Side-chain replacements in a minibinder against a HicA family toxin

The surface covered by this 76-residue minibinder consisted of one target helix and the strands and loops beside it, a mix of hydrophobic and charged side chains. The target was a HicA family addiction module toxin from the Patescibacteria group, and the sequence used may be just one domain of it. All structures and binding effects here were computed, and only experiments could confirm them.

Target sequence: MPKLPVVSARKLIKVLRKKGFELDHSTGSHHIFRHPLTKLRASVPIHHGKDLGRGLTLAILKDAKITPKEFVTLL

Starting binder: HISVEDMERGLDEFRRVAEREGLGIDAIHAFALLIKPGVTLEIALRRARELGIEPSKREIEAAHRMAEEFKRRLAQ

Here is the predicted structure of the unmutated complex.
């Protein structure tokens, strides 16, 4: 199992886009991404420059059905 | 201290609780902040505010209880 790096929201969003997710809308506190074919959704906190932490990163990846291995590969 | 596999297990367990109890995404994100070793409720709530995560009182209580129980099991 590859280690899960600590990343910012910006880097996480970049991976979501590589997996085909598109920005659907934003609330006051989250960007809601959605995959147009699978209909999967990922809610990413709006945040400039701060790391999300491994737990929150993993929670978002699970909603998007992106494995840690895929995430590391796409960074 | 905590592996990716352990975090995945904890997240899966909490997601099932959240579905059963009608808790939303902010509960799941709060839990994810709380399962990091050494993170107190105070620290997690400050980070949640910084990130715009706004769990209800009920969501905070569930996430905190489950995170503490999960971390206690890991320490055994």
């Amino acid at each position: 199992m590859p280690k899960l790096p600590v990343v910012s929201a910006r880097k996480l969003i970049k991976v979501l886009r590589k997996k085909g997710f598109e920005l659907d809308h934003s609330t006051g506190s989250h960007h809601i991404f959605r995959h147009p074919l699978t209909k999967l959704r990922a809610s990413v906190p709006i945040h400039h420059g701060k790391d999300l932490g491994r737990g929150l990163t993993l929670a978002i990846l699970k909603d998007a059905k992106i494995t840690p291995k895929e995430f590391v590969t796409l960074l | 201290h905590i592996s990716v596999e352990d975090m995945e297990r904890g997240l899966d367990e909490f997601r099932r609780v959240a579905e059963r109890e009608g808790l939303g995404i902010d509960a799941i994100h709060a839990f994810a902040l709380l399962i990091k070793p050494g993170v107190t409720l105070e620290i997690a709530l400050r980070r949640a505010r910084e990130l715009g995560i706004e769990p209800s009182k009920r969501e905070i209580e569930a996430a905190h209880r489950m995170a503490e129980e999960f971390k206690r099991r890991l320490a055994q």

In the starting model, the binder's first helix lay against target L58, A59, K62 and D63. Its second helix met target S43, G55 and L56, while its third helix and the following loop reached target P45, H47 and K50. Each mutant was made from the running best, initially the starting binder, and compared with it.

1. This mutant combined E to K at position 5, R to S at position 15 and L to F at position 33. In the first helix, binder E5 had grazed target M1, while R15 had made a salt bridge with target D63 and a hydrogen bond to the A59 backbone. Binder L33, in the second helix, had brushed target L52 and L56. The combination was predicted to be very harmful, and no reliable bound arrangement emerged. Serine is too short and lacks the charge to do the arginine's job, but the other replacements may also have contributed.

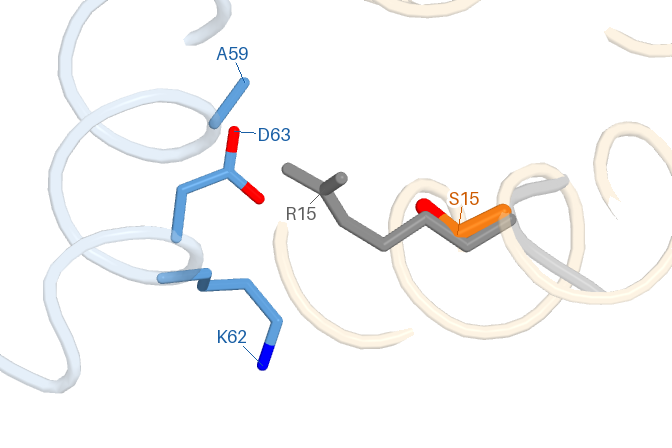
R to S at binder position 15, overlaid on the earlier pose near target A59, K62 and D63, with the old side chain gray, the new one orange and target residues blue. Each close-up shows one of several predicted models, with close polar atoms joined by dashes; the discussion ignores those that don't recur across predictions.

2. The replacement was E to M at position 8, where the first-helix glutamate had rested against target L58. On its own it was predicted to be very harmful, leaving the binder without a credible pose. Methionine ordinarily suits a leucine neighbor, so the old contact offered no clear explanation.

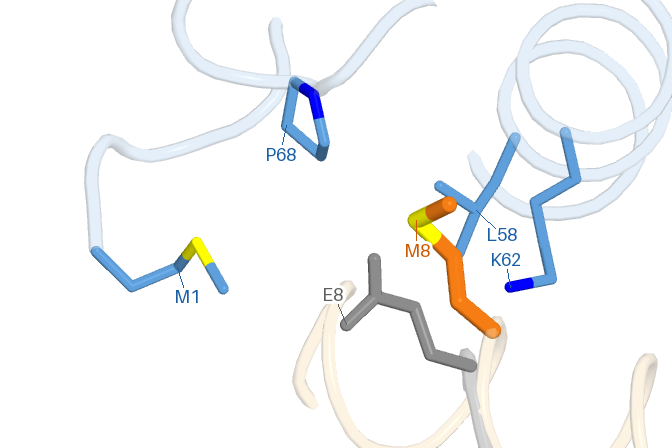
E to M at binder position 8, overlaid on the earlier pose with target M1, L58, K62 and P68.

3. Three replacements came together: I to F at position 25, A to V at position 32 and L to G at position 51. In the second helix, binder I25 had lightly touched target S43 and D63, and A32 had sat against G55 and L56. Binder L51, in the third helix, had leaned on target H47. The prediction was of a very harmful change, with no trustworthy complex. Crowding at 25 or 32 and lost packing at 51 were all plausible causes that could not be separated.

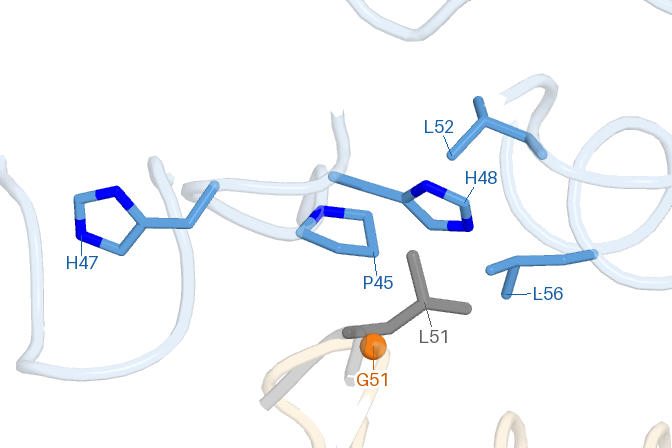
L to G at binder position 51, with target P45, H47, H48, L52 and L56.

4. Next came A to G at position 32, removing the methyl group that had lain against target G55 and L56. This was predicted to be very harmful, and the binder's placement became uncertain. Glycine gives up packing and makes a helix more flexible, which the starting interface perhaps could not absorb.

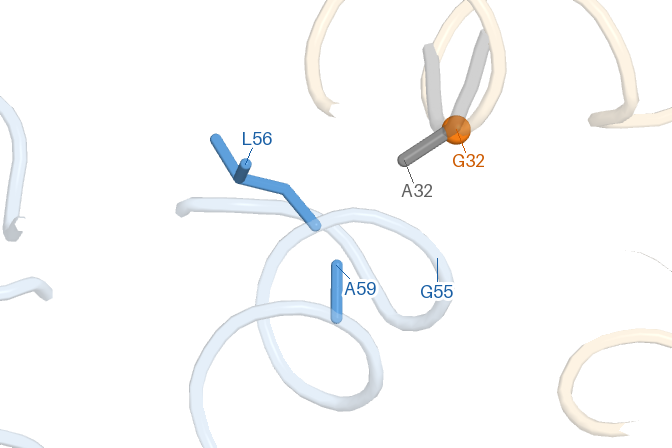
A to G at binder position 32, overlaid on the earlier pose beside target G55, L56 and A59.

5. The mutant carried E to R at position 54, a binder loop site with no lasting contact with the target. The charge reversal was predicted to be helpful and entered the running best. The arginine made no lasting contact either, and the salt bridge between binder E50 and target K50 disappeared, so the contacts did not account for the gain.

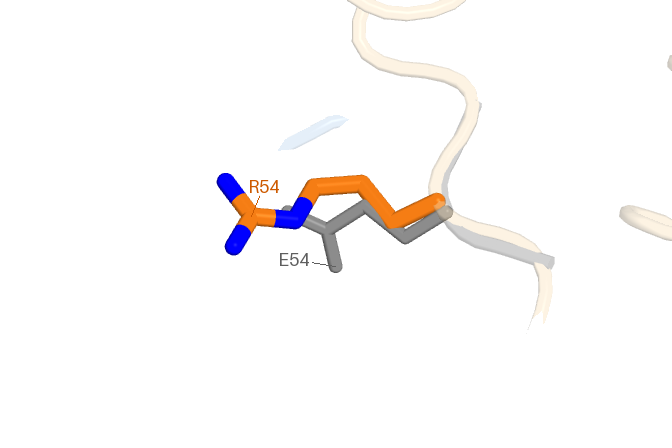
E to R at binder position 54, with no target residue near enough to be drawn.

6. Here the replacement was L to M at position 33, where the leucine had only skimmed target L52. Although conservative, it was predicted to be very harmful, and no convincing pose was found. So faint a contact explained little, though a branched side chain may have supported the binder's second helix better than flexible methionine.

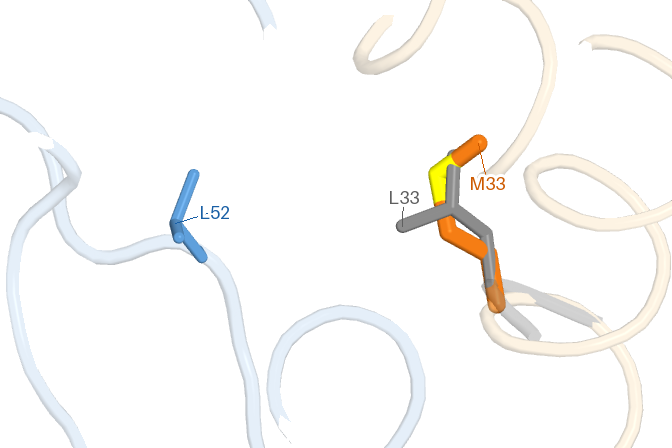
L to M at binder position 33, overlaid on the earlier pose near target L52.

7. The replacement K to D at position 36 altered the loop after the binder's second helix, where lysine had had no stable partner on the target. It was predicted to be helpful, and the mutant became the running best. The aspartate hydrogen-bonded to the backbone of target R54 and G55, and binder L33 now packed against target L56. R54 and G55 lie at the start of a helix, where backbone NH groups are typically exposed, so the carboxylate probably acted as a helix cap.

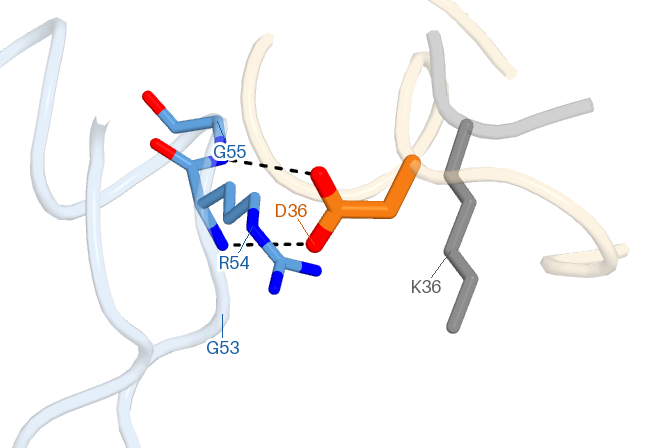
K to D at binder position 36, with target G53, R54 and G55.

8. A to G at position 32 was tried again, now with binder R54 and D36 present. The alanine had still been resting on target G55 and L56. This time the replacement was predicted to be harmless, with no clear gain, and it was not kept. Glycine only grazed those residues, and binder E8 lost its contact with target L58. The contrast with mutant 4 suggested that the improved binder depended less on this methyl group.

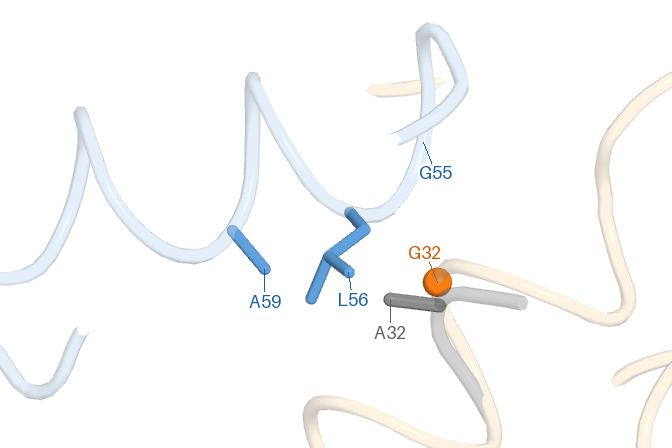
A to G at binder position 32, with target G55, L56 and A59.

9. This mutant had L to I at position 33, whose leucine had been packing against target L56. Isoleucine was predicted to be harmless, leaving the running best unchanged. It kept the L56 contact, so either branched hydrophobic residue seemed adequate. Methionine had been tried before D36 arrived, which prevented a direct comparison.

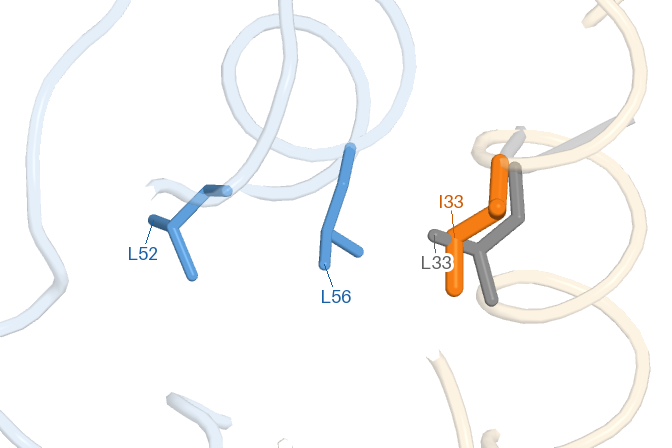
L to I at binder position 33, with target L52 and L56.

10. With E to L at position 8, a hydrophobic residue replaced the glutamate lying on target L58. The predicted effect was neutral, and the glutamate stayed. Leucine also packed against L58, while binder L11 lost touch with target K62. The acid was evidently dispensable in this background, but hydrophobicity alone brought no clear benefit.

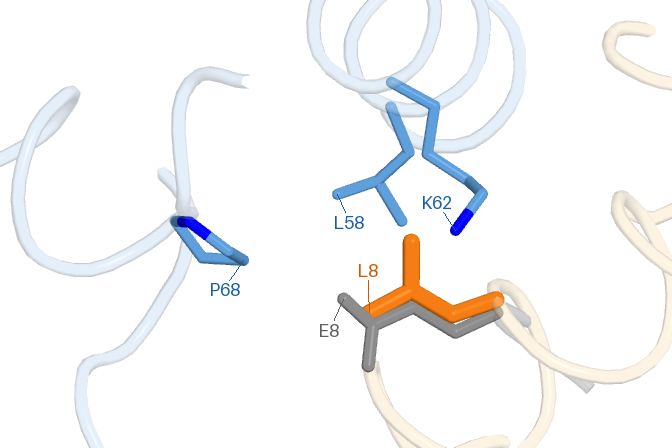
E to L at binder position 8, with target L58, K62 and P68.

11. Near the binder's N-terminus came I to M at position 2. The isoleucine had no persistent target contact in the running best. The replacement was predicted to be harmless and was not carried forward. Methionine just brushed target R54, probably too lightly to matter.

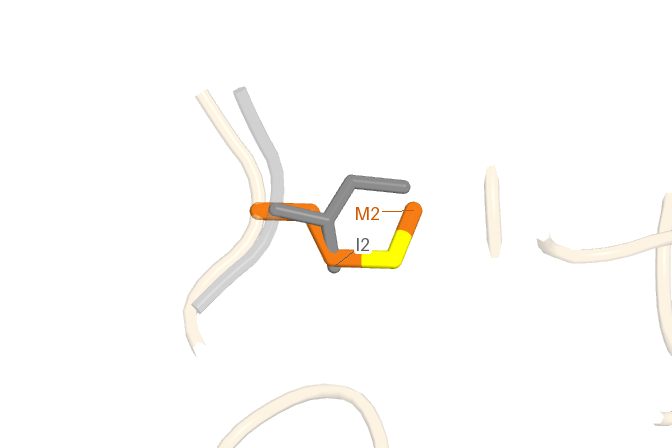
I to M at binder position 2, with no target residue close enough to be drawn.

12. R to D at position 15 reversed the charge of the residue that had paired with target D63 and hydrogen-bonded to the A59 backbone. It was predicted to be very harmful. The modelled binder shifted, with D15 forming salt bridges to target R10, K11 and K14 and packing against K14. Binder E8 left target L58, and binder G52 lost its backbone hydrogen bond to target S29. Repulsion from D63 and loss of the arginine's bonds likely disfavored the original pose, and the new salt bridges did not compensate.

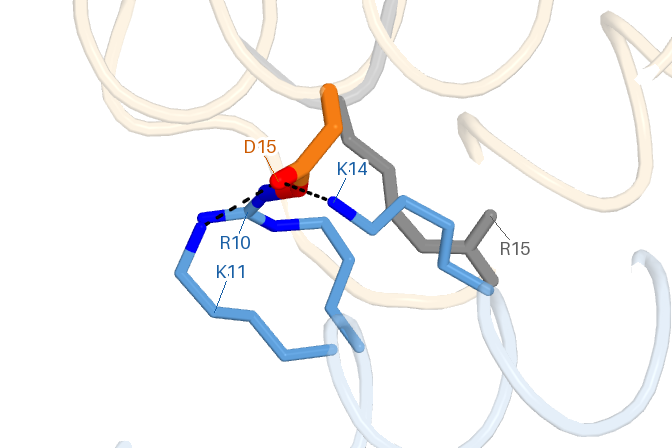
R to D at binder position 15, with the old binder overlaid on the new pose near target R10, K11 and K14.

13. The replacement was D to Q at position 36, where aspartate had been bonding to the backbone of target R54 and G55. Glutamine was predicted to be harmful, so aspartate remained. The new side chain kept those hydrogen bonds and even added packing against target G53 and G55. A short, charged acceptor probably capped the helix better than a longer, neutral one, a difference that contacts alone would miss.

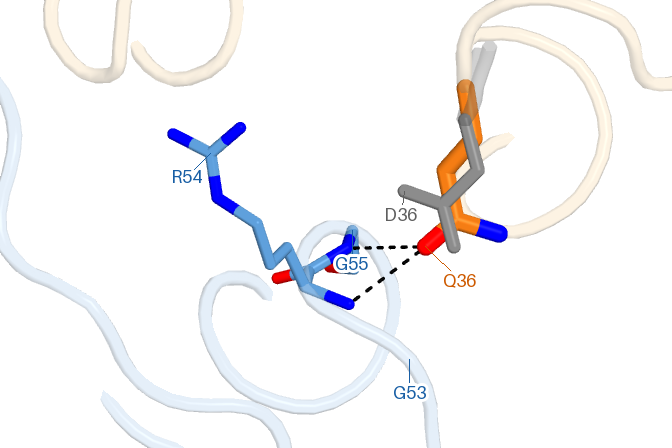
D to Q at binder position 36, with target G53, R54 and G55.

14. This mutant brought together E to M at position 8, A to G at position 32 and P to D at position 37. Binder E8 had lain on target L58, A32 had met G55 and L56, and the loop residue P37 had made no regular contact. Together they were predicted to be helpful, and all three joined the running best. M8 reached across target L58, K62 and P68, and binder V4 gained contact with target M1. G32 touched G55 and L56 only faintly, and D37 found no steady partner. Broader hydrophobic packing was a plausible reason, but no single replacement could be credited. Both M8 and G32 had been very harmful individually in the starting binder, so context mattered.

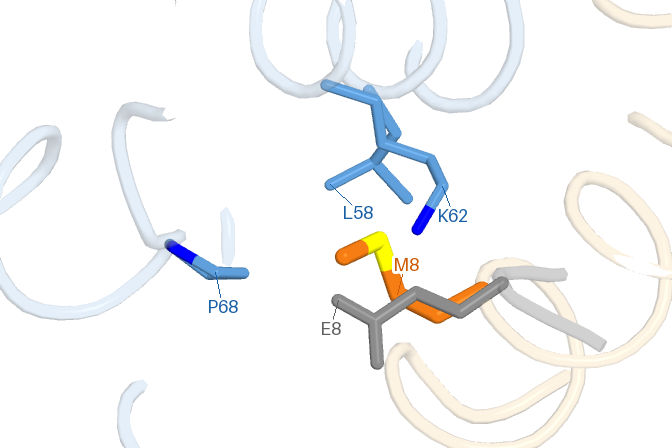
E to M at binder position 8, with target L58, K62 and P68.

15. G to L at position 32 put a large side chain where glycine had made slight contact with target G55 and L56. The result was predicted to be very harmful, with no dependable docking arrangement. The helices probably approached too closely here to admit leucine. That would also fit the valine in mutant 3, although it was never tested alone.

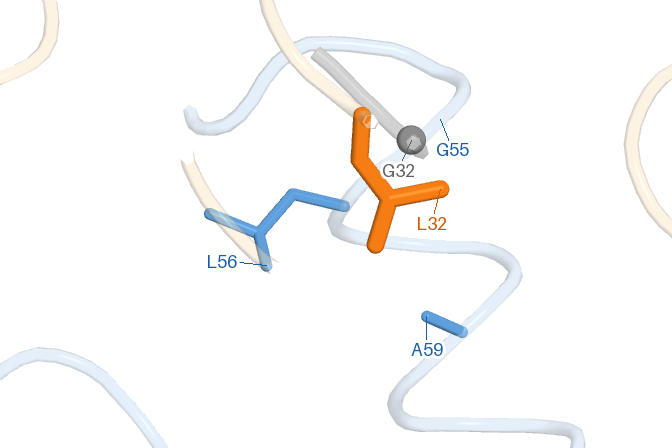
G to L at binder position 32, with target G55, L56 and A59.

16. In the third helix came L to T at position 51, whose leucine had by then settled against target P45 and K50. The prediction marked it as harmful, and it was dropped. Threonine packed against target H47 instead. Binder D36 gained packing with target R54, but binder R47 lost its hydrogen bond to the target L52 backbone. The smaller, more polar side chain likely covered this patch less well.

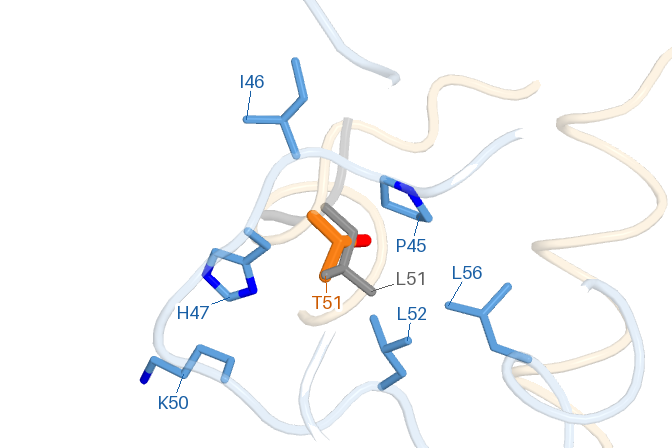
L to T at binder position 51, with target P45, I46, H47, K50, L52 and L56.

17. The replacements were V to D at position 4, E to Q at position 50 and I to R at position 53. Binder V4, in the first helix, had packed against target M1, L58 and P68. E50, in the third, had touched target K50, and the loop residue I53 had rested on L56. The set was predicted to be harmful and was not kept. D4 packed against target K3 and L4, hydrogen-bonded to the L4 backbone and formed a salt bridge with target R54. Q50 had no steady contact, while R53 lay against target H30 and hydrogen-bonded to H30 and S43. Binder E5, R47 and G52 lost their contacts with target M1, L52 and S29, respectively. The new polar bonds apparently did not repay these losses and the lost hydrophobic packing, though the blame could not be divided.

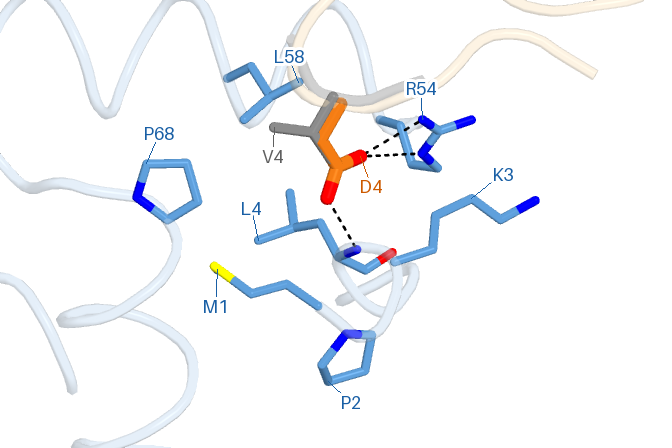
V to D at binder position 4, with target M1, P2, K3, L4, R54, L58 and P68.

The best design overall was mutant 14, carrying M8, G32, D36, D37 and R54. It had a confidently modelled interface and was predicted to be far better than the starting binder.

Final binder: HISVEDMMRGLDEFRRVAEREGLGIDAIHAFGLLIDDGVTLEIALRRARELGIRPSKREIEAAHRMAEEFKRRLAQ

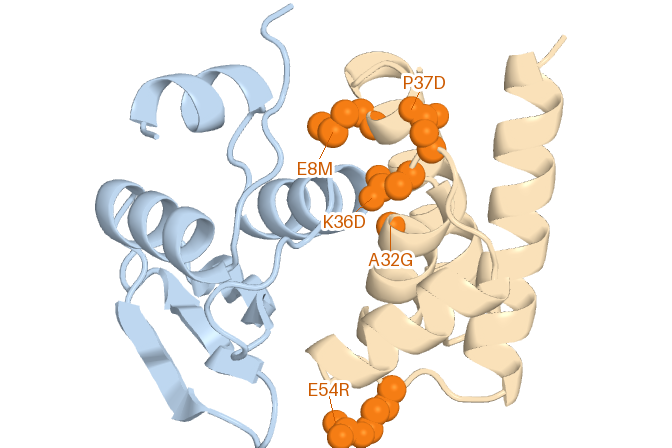
The whole final complex, with the target pale blue, the binder pale orange and side chains that differ from the start as orange spheres.

For this target, the predictions favored polar anchors at both ends of the covered helix: aspartate at binder position 36 against the backbone of target R54 and G55, and arginine at 15 against target A59 and D63. Binder D12 paired with target K62 alongside, though it was never varied. Between the anchors, the best model covered target L58 with hydrophobic residues at 4, 7, 8 and 11, and met target L56 with H29, L33 and I53.

The predictions also favored glycine or alanine at 32, leucine or isoleucine at 33, and leucine at 51 against target P45 and K50. Arginine at binder position 54 helped for no visible reason, and M8 and G32 were favored only together with D37 in the improved background. The predictions argued against an acid at 15, bulk at 32, a longer neutral residue at 36 and, more tentatively, trading hydrophobic packing for extra polar bonds.